Designing a Minibinder for a 2Fe-2S Ferredoxin-Type Domain

An isoleucine set in a cysteine-rich loop marks the binding site on the target, a 2Fe-2S ferredoxin-type domain-containing protein from an Acidobacteriota bacterium. Beside the loop, a helical stretch presents two more isoleucines and two arginines.

Target sequence: MHRDVNAVSNLVTFTPLGRTASAHPNETLLDVARRANAPLGASCGGVGICARCRVRVVSGSENLSPPTSIESRIGAARGFAADERMACQAVVRGDCAITTTYW

Starting binder sequence: SGSSSDRAERAMLRKILKAALTAIEDGEDLDEVAENAVQVVLAEGMKNPVKNLDKAVAAVRASGRFQRMSPEDQRRFDNFARKLRRLLEAAS

A model of the two together, with the target as the first chain:
């Protein structure tokens, strides 16, 4: 597979669950969570409307794509903290660790 | 029918509406979901969002997935669609 040749990269850790998965190119945190069976409330399929894909980035926030305009609008309306992202809008570009308020 | 922008707008609105069906099944706060959906539609810069929403709603209501939903969940969808429509009208 495309990543088999090299060391694992773009590893997403879902704490405290102890689950991990590597992101494929252009995958969001939501995509990776689904593959790892990390239980996000993930109704929107990447559309951006779900209320429950709000996550906190424990580490590696610099390794996520910048907030989208949609994410910034919703984040302002709902009072996101600086370390919070919408999992469906954050493309994984390197190693990171995330959690939620309900894990 | 209509322009290519109308077809693209309806396709995006159908994606939003299908995500809303899943949100209903997951027990999400639909007022919150509707407010998020307005922001998604506004960010898309649609030319005819209300007209194309009405058409997308009709298409979703005709789908087998919708027909198999409980009457309670069907009502929740109808309330959501009505709220989204009103929010889009207010934003125009």
């Amino acid at each position: 597979m495309h990543r088999d040749v090299n060391a694992v990269s773009n590893l997403v850790t879902f704490t405290p669950l102890g689950r991990t998965a590597s992101a494929h190119p252009n995958e969001t945190l939501l995509d990776v969570a689904r593959r790892a069976n990390a239980p996000l409330g993930a109704s929107c399929g990447g559309v951006g409307i779900c209320a429950r894909c709000r996550v906190r980035v424990v580490s590696g926030s610099e390794n996520l794509s910048p907030p989208t305009s949609i994410e910034s609008r919703i984040g302002a309306a709902r009072g996101f903290a600086a370390d919070e992202r919408m999992a469906c809008q954050a493309v994984v570009r390197g190693d990171c660790a995330i959690t939620t308020t309900y894990w | 029918s209509g322009s290519s922008s109308d077809r693209a707008e309806r396709a995006m609105l159908r994606k939003i509406l299908k995500a809303a069906l899943t949100a209903i099944e997951d027990g999400e706060d639909l007022d919150e979901v509707a407010e998020n959906a307005v922001q998604v539609v506004l960010a898309e810069g649609m030319k005819n969002p209300v007209k194309n929403l009405d058409k997308a709603v009709a298409a979703v209501r005709a789908s087998g997935r919708f027909q198999r939903m409980s009457p309670e969940d069907q009502r929740r969808f109808d309330n959501f669609a009505r709220k989204l429509r009103r929010l889009l009208e207010a934003a125009s």

In the starting design, the binder's first helix lies against target S43, C44, V47 and I49. The loop that follows reaches target S43, A51, R52 and R78, and the second helix meets target I49, R73 and I74. Below, target residues are labelled as such, and all others are the binder's. All structures and outcomes here are predictions from a structural model, plausible but untested by experiment.

1. The first variant makes K15M and A20M in the first helix, where K15 grazes target V47 and A20 grazes target I49. Computed binding goes down relative to the start, and no reliable bound arrangement emerges. Methionine may be too long for position 20, though the two effects cannot be separated.

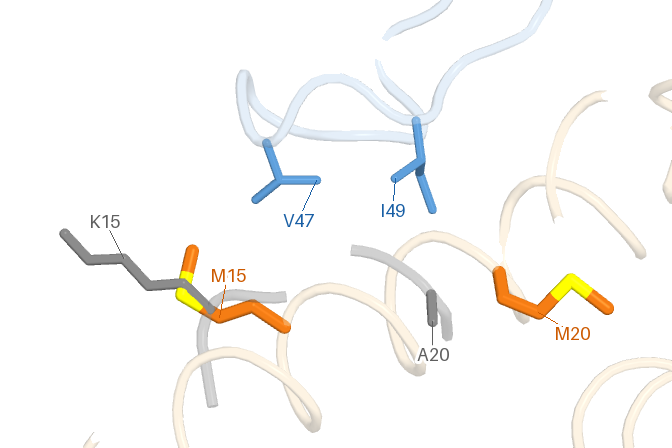
K15M and A20M near target V47 and I49, with old side chains gray, new ones orange and target residues blue. The close-ups each come from a single predicted structure, whose polar contacts are dashed; the text counts only contacts that most of the models share.

2. E32Y replaces a loop glutamate that rests against target A51 and forms a salt bridge with target R78. The modelled interface improves greatly, making this the best design so far. Tyrosine keeps both neighbors and adds a backbone hydrogen bond to target R78. N36 also bonds to that arginine, while L42 and A43 reach target R73 and S69, respectively. The gain may owe more to this reseating of the second helix than to the ring itself.

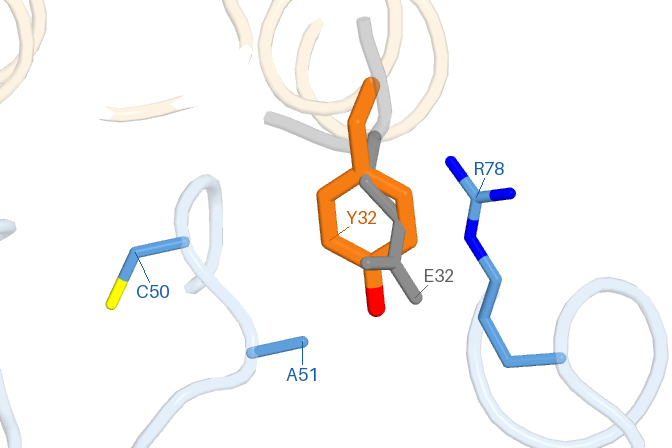
E32Y with target C50, A51 and R78.

3. K15L and A23M alter first-helix residues that touch target V47 and, faintly, target S43. In the second helix, Q39E changes a glutamine contacting target R73 and I74, and V40H a valine against target G48 and I70. The variant is a far better predicted binder, and all four substitutions are carried forward. M23 covers target S43, C44 and C50, E39 forms a salt bridge with target R73, and H40 hydrogen-bonds to the backbone of target G48, while L15 only brushes target V47. Added packing and polar pairing probably both help, but no substitution is isolated.

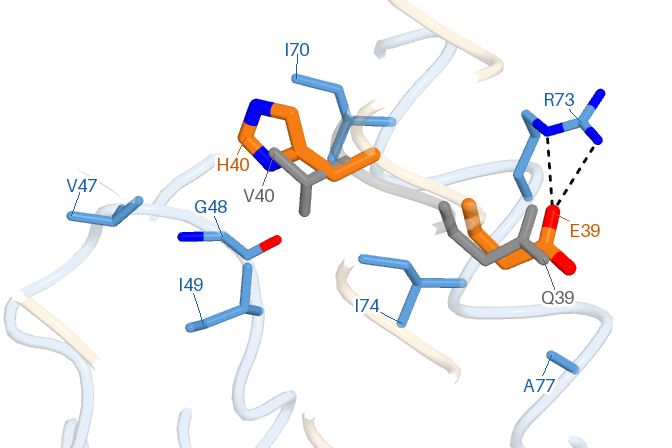
V40H and Q39E among target V47, G48, I70, R73 and I74.

4. M23A and H40V reverse two of those changes, at residues facing the target's cysteine-rich loop. They come with Y32I, beside target R78, and D78E, in the fifth helix away from the interface. Computed binding falls sharply. A23 has no lasting contact and V40 lacks the bond to target G48, likely costs that a new salt bridge from E35 to target R78 does not offset.

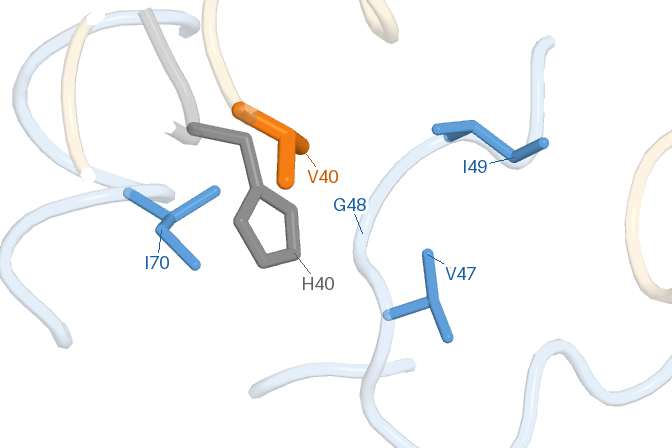
H40V beside target V47, G48, I49 and I70.

5. A19I enlarges a first-helix alanine lying against target C44 and V47. In the loop, E28D, D29T and Y32Q change residues that between them engage target S43, R52 and R78. The calculation strongly disfavors the combination and cannot place the binder with confidence. Isoleucine may crowd the target's loop, and the shorter aspartate may fail to span target S43 and R52.

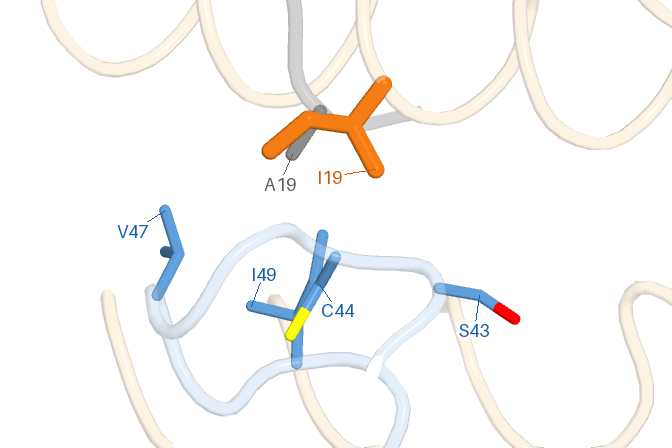
A19I with target S43, C44, V47 and I49.

6. E28Q neutralizes the loop glutamate paired with target R52. Alongside it, A37I, L42S and E44L alter the second helix, where L42 leans on target R73 and the other two skim target I49 and I70. This is a much poorer predicted binder, with no dependable docking. Loss of the salt bridge is one possible cause, and added bulk at position 37 another.

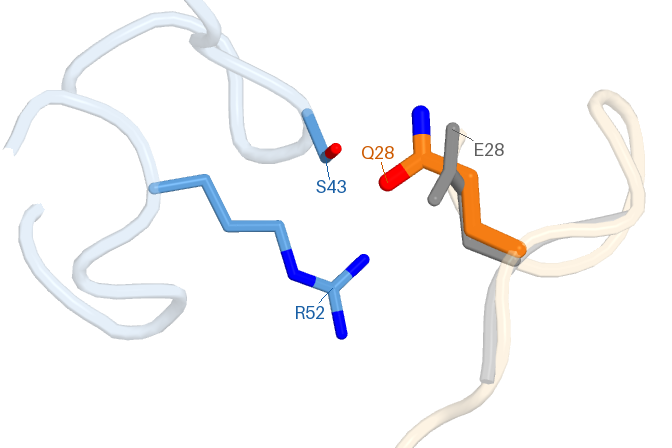
E28Q near target S43 and R52, with the variant overlaid on the earlier design's pose.

7. M23N, D29E, N36Q and A43Q span the interface. M23 covers target S43, C44 and C50, the D29 backbone bonds to target R52, N36 bonds to target R78 and the backbone of target I49, and A43 meets target S69 and I70. The modelled interface deteriorates badly, leaving the binder's position uncertain. Glutamine's extra methylene could misalign the bonds at position 36, although any of the four changes may contribute.

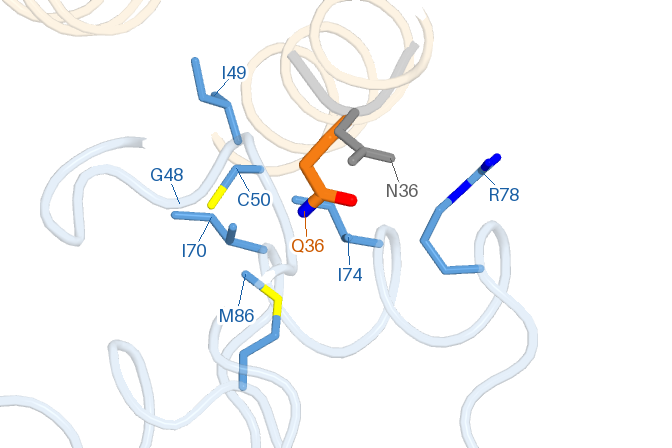
N36Q superimposed on the earlier pose, with target G48, I49, I74 and R78.

8. L15V and I16L change first-helix residues next to target V47 and I49, while A37P and L42P replace second-helix residues near target I49 and R73. Computed binding drops steeply, and no convincing complex forms. The prolines are the likeliest cause, since proline lacks the backbone amide hydrogen that a helix relies on.

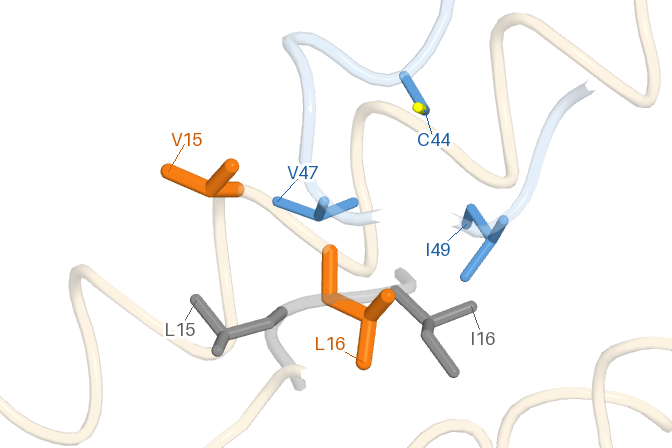
I16L and L15V with target C44, V47 and I49.

9. Y32Q alone replaces the loop tyrosine lying against target R78. Computed binding is essentially unchanged, and tyrosine stays. Glutamine both touches and hydrogen-bonds to the arginine, and the D31 backbone gains a bond to target R52. The ring thus seems dispensable here, and Y32Q is unlikely to explain variant 5 on its own.

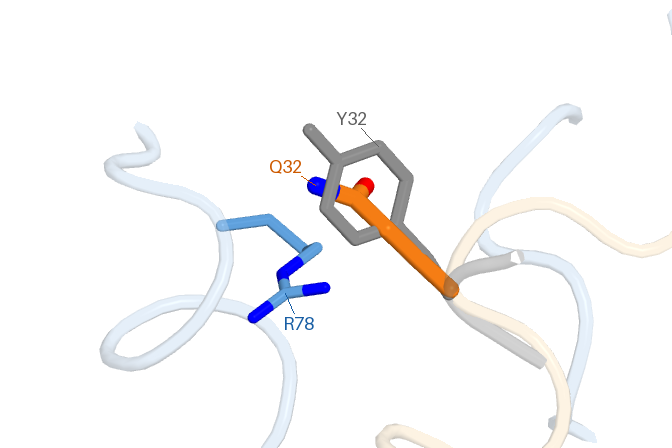
Y32Q beside target R78.

10. N36W puts tryptophan in place of the second-helix asparagine nestled among target I49, I74 and R78. The calculation heavily disfavors it and finds no trustworthy binding mode. This single substitution shows that the position is sensitive: the large ring probably neither fits the space nor reproduces asparagine's two hydrogen bonds.

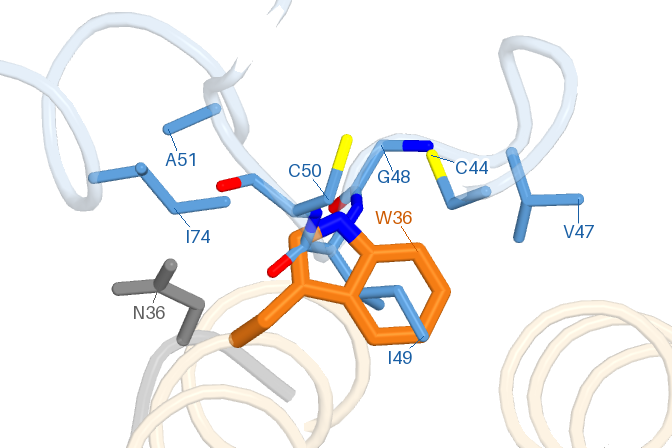
N36W laid onto the earlier pose, near target G48, I49, C50 and I74.

11. A20V enlarges a first-helix residue just within reach of target I49, and L42Y replaces the second-helix leucine against target R73. The modelled interface holds level, so neither is adopted here. Both new residues keep the old contacts, and E39 additionally touches target I74. These positions appear to have some room to spare.

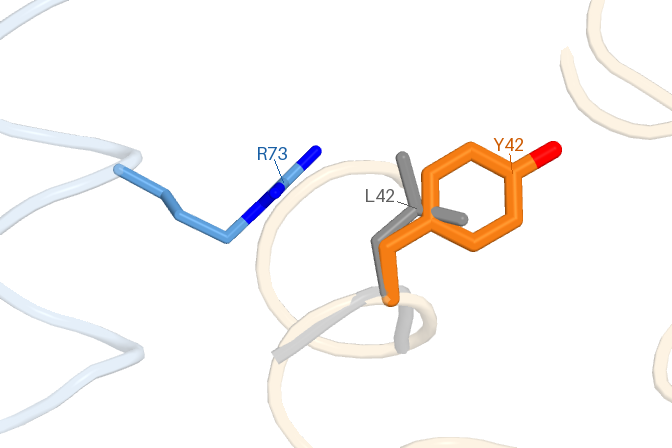
L42Y beside target R73.

12. M23V shortens the side chain covering target S43, C44 and C50, while N36Q lengthens the one bonded to target I49 and R78. The result is a far poorer predicted binder without a well-defined placement. As in variant 7, both positions change together, so lost packing and misplaced hydrogen bonds remain equally possible explanations.

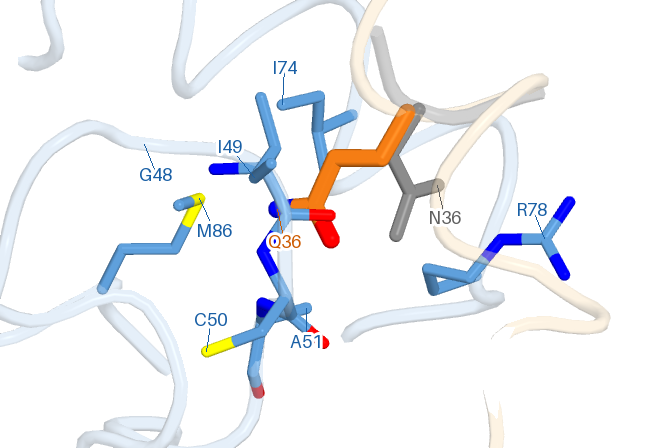
N36Q overlaid on the earlier pose, among target I49, C50, A51, I74 and R78.

13. A43S and E44M alter the second helix where A43 sits against target S69 and I70, and E44 lightly touches target I70. Computed binding goes down markedly. The new serine keeps alanine's neighbors, M44 finds no stable partner, and D29 loses its bond to target R52 as Y32 gains one to the backbone of target C50. These modest shifts do not readily explain so large a decline.

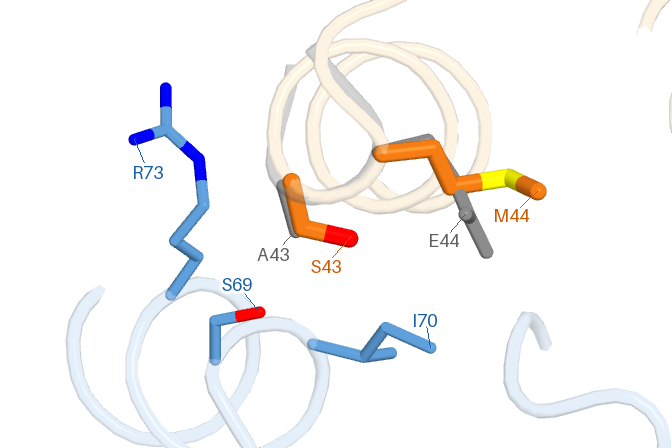
A43S and E44M with target S69, I70 and R73.

14. D29E changes a loop residue bonded to target R52. In the second helix, V33F and N36I replace two neighbors of target I49, and E39Q removes the charge facing target R73. The variant is strongly disfavored by the calculation, and its contacts cannot be assigned reliably. Isoleucine's side chain cannot hydrogen-bond and glutamine cannot form a salt bridge, so lost polar pairing plausibly contributes.

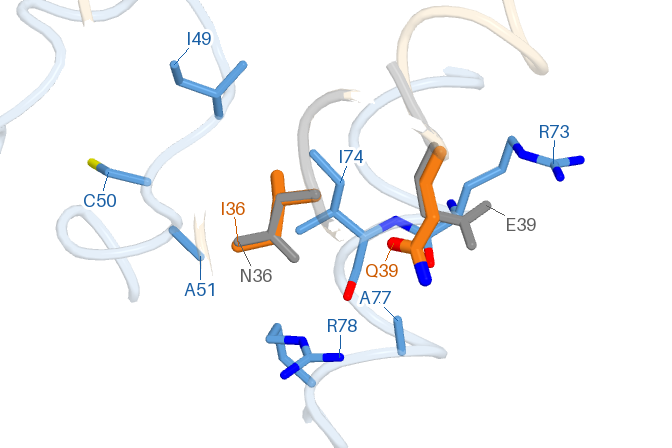
N36I and E39Q superimposed on the earlier pose, with target I49, R73, I74 and R78.

15. A20V, at the fringe of target I49, is now paired with Y32F, which removes the hydroxyl from the ring against target R78. Computed binding goes up, and this becomes the best design so far. Both residues keep their predecessors' contacts, and the D31 backbone bonds to target R52. That bond also appears in the neutral variant 9, so the contacts leave the gain unexplained, and neither substitution can take sole credit.

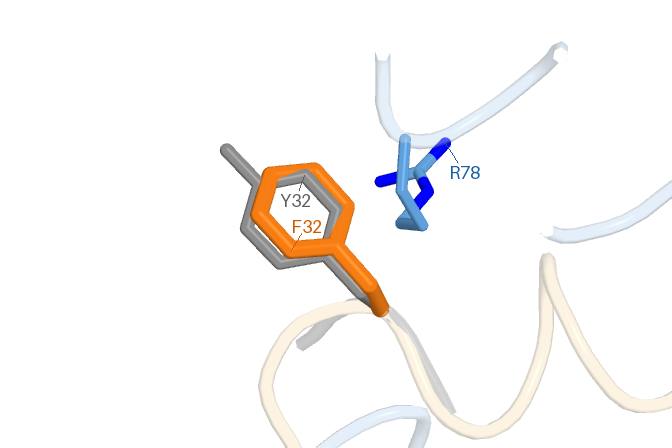
Y32F beside target R78.

16. M23Q, D31E, F32W and N36V change, in order, residues contacting the target's cysteines, target R52, target R78 and target I49. The modelled interface deteriorates severely, with no credible bound geometry. Valine cannot supply asparagine's side-chain hydrogen bonds and glutamine is more polar than methionine, though the loop changes may also matter.

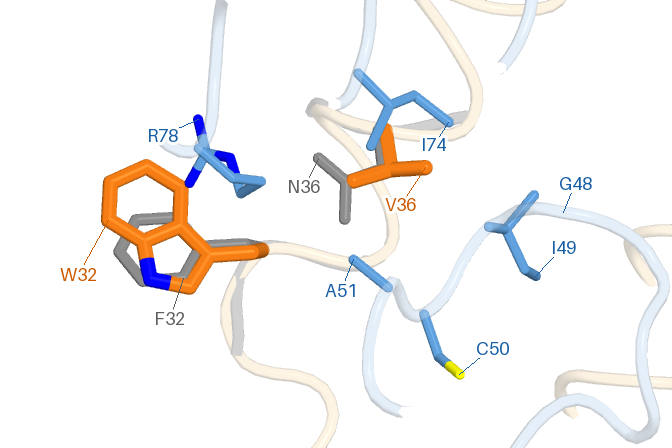
N36V and F32W laid onto the earlier pose, near target I49, A51, I74 and R78.

17. In the second helix, V33F enlarges a valine touching target I49, and H40L replaces the histidine bonded to the backbone of target G48. This is a much poorer predicted binder. F33 reaches target I49, C50 and R52, but L40 retains only target I70, and L15, D31 and A43 each lose a contact. As in variant 4, the missing histidine bond is a likely cause, and the phenylalanine may also displace the binder.

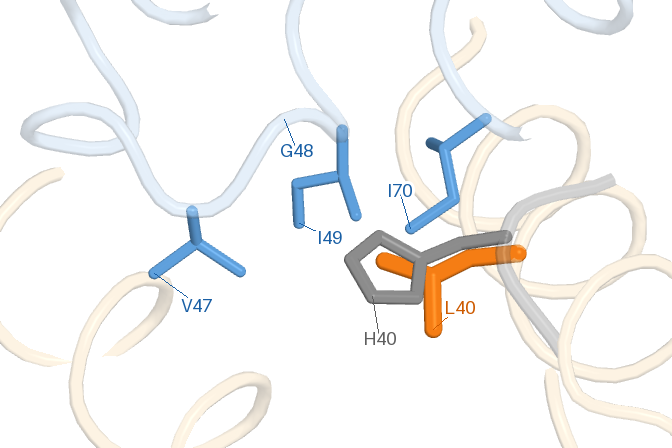
H40L with target V47, G48, I49 and I70.

18. F32E exchanges the loop phenylalanine against target R78 for the original glutamate. Computed binding stays about the same, and phenylalanine is retained. The salt bridge to target R78 returns, while M23 loses touch with target C50. Given the large effect in variant 2, position 32 may matter less once the rest of the interface is established.

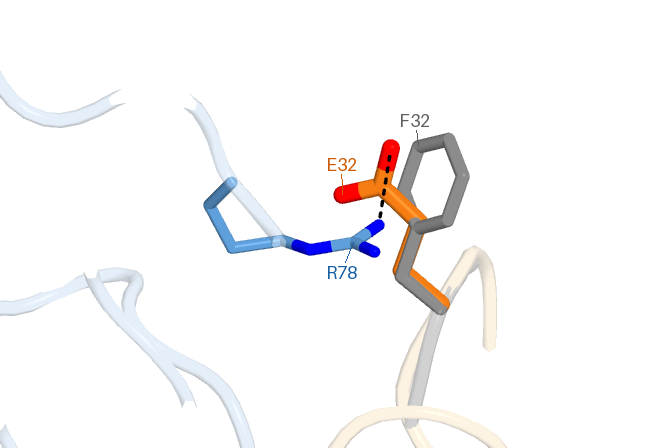
F32E beside target R78.

The best design overall is variant 15, which differs from the start by K15L, A20V, A23M, E32F, Q39E and V40H. It is a far better predicted binder than the starting design, and its interface is modelled with confidence.

Final binder sequence: SGSSSDRAERAMLRLILKAVLTMIEDGEDLDFVAENAVEHVLAEGMKNPVKNLDKAVAAVRASGRFQRMSPEDQRRFDNFARKLRRLLEAAS

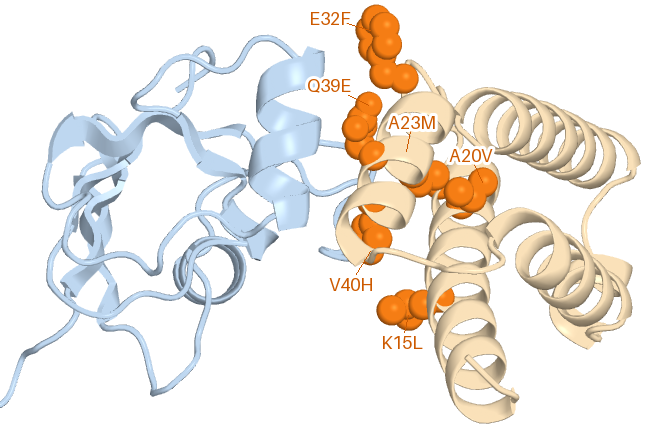
The final complex, with the target pale blue, the binder pale orange and side chains that differ from the start as orange spheres.

The predictions favor a binder that surrounds the target's cysteine-rich loop with closely fitted nonpolar side chains: I16 and V33 against target I49, a small A19 against target C44 and V47, and a long M23 across target S43, C44 and C50. They also favor hydrogen bonds to that loop's backbone, from asparagine at position 36 and histidine at position 40. Around this center, glutamates at positions 28 and 39 pair with target R52 and R73, and alanine at position 43 fits against target S69 and I70. Position 32, facing target R78, accepts aromatic, amide or acidic side chains in the developed interface.

The calculation disfavors every variant that replaces N36, M23 or H40, as well as those with more bulk at positions 19, 33 or 37, neutralized charges at 28 or 39, substitutions at 43 and 44, or prolines in the second helix. Of these cautions, only the one against N36W rests on an isolated substitution, and the rest are inferred from combinations.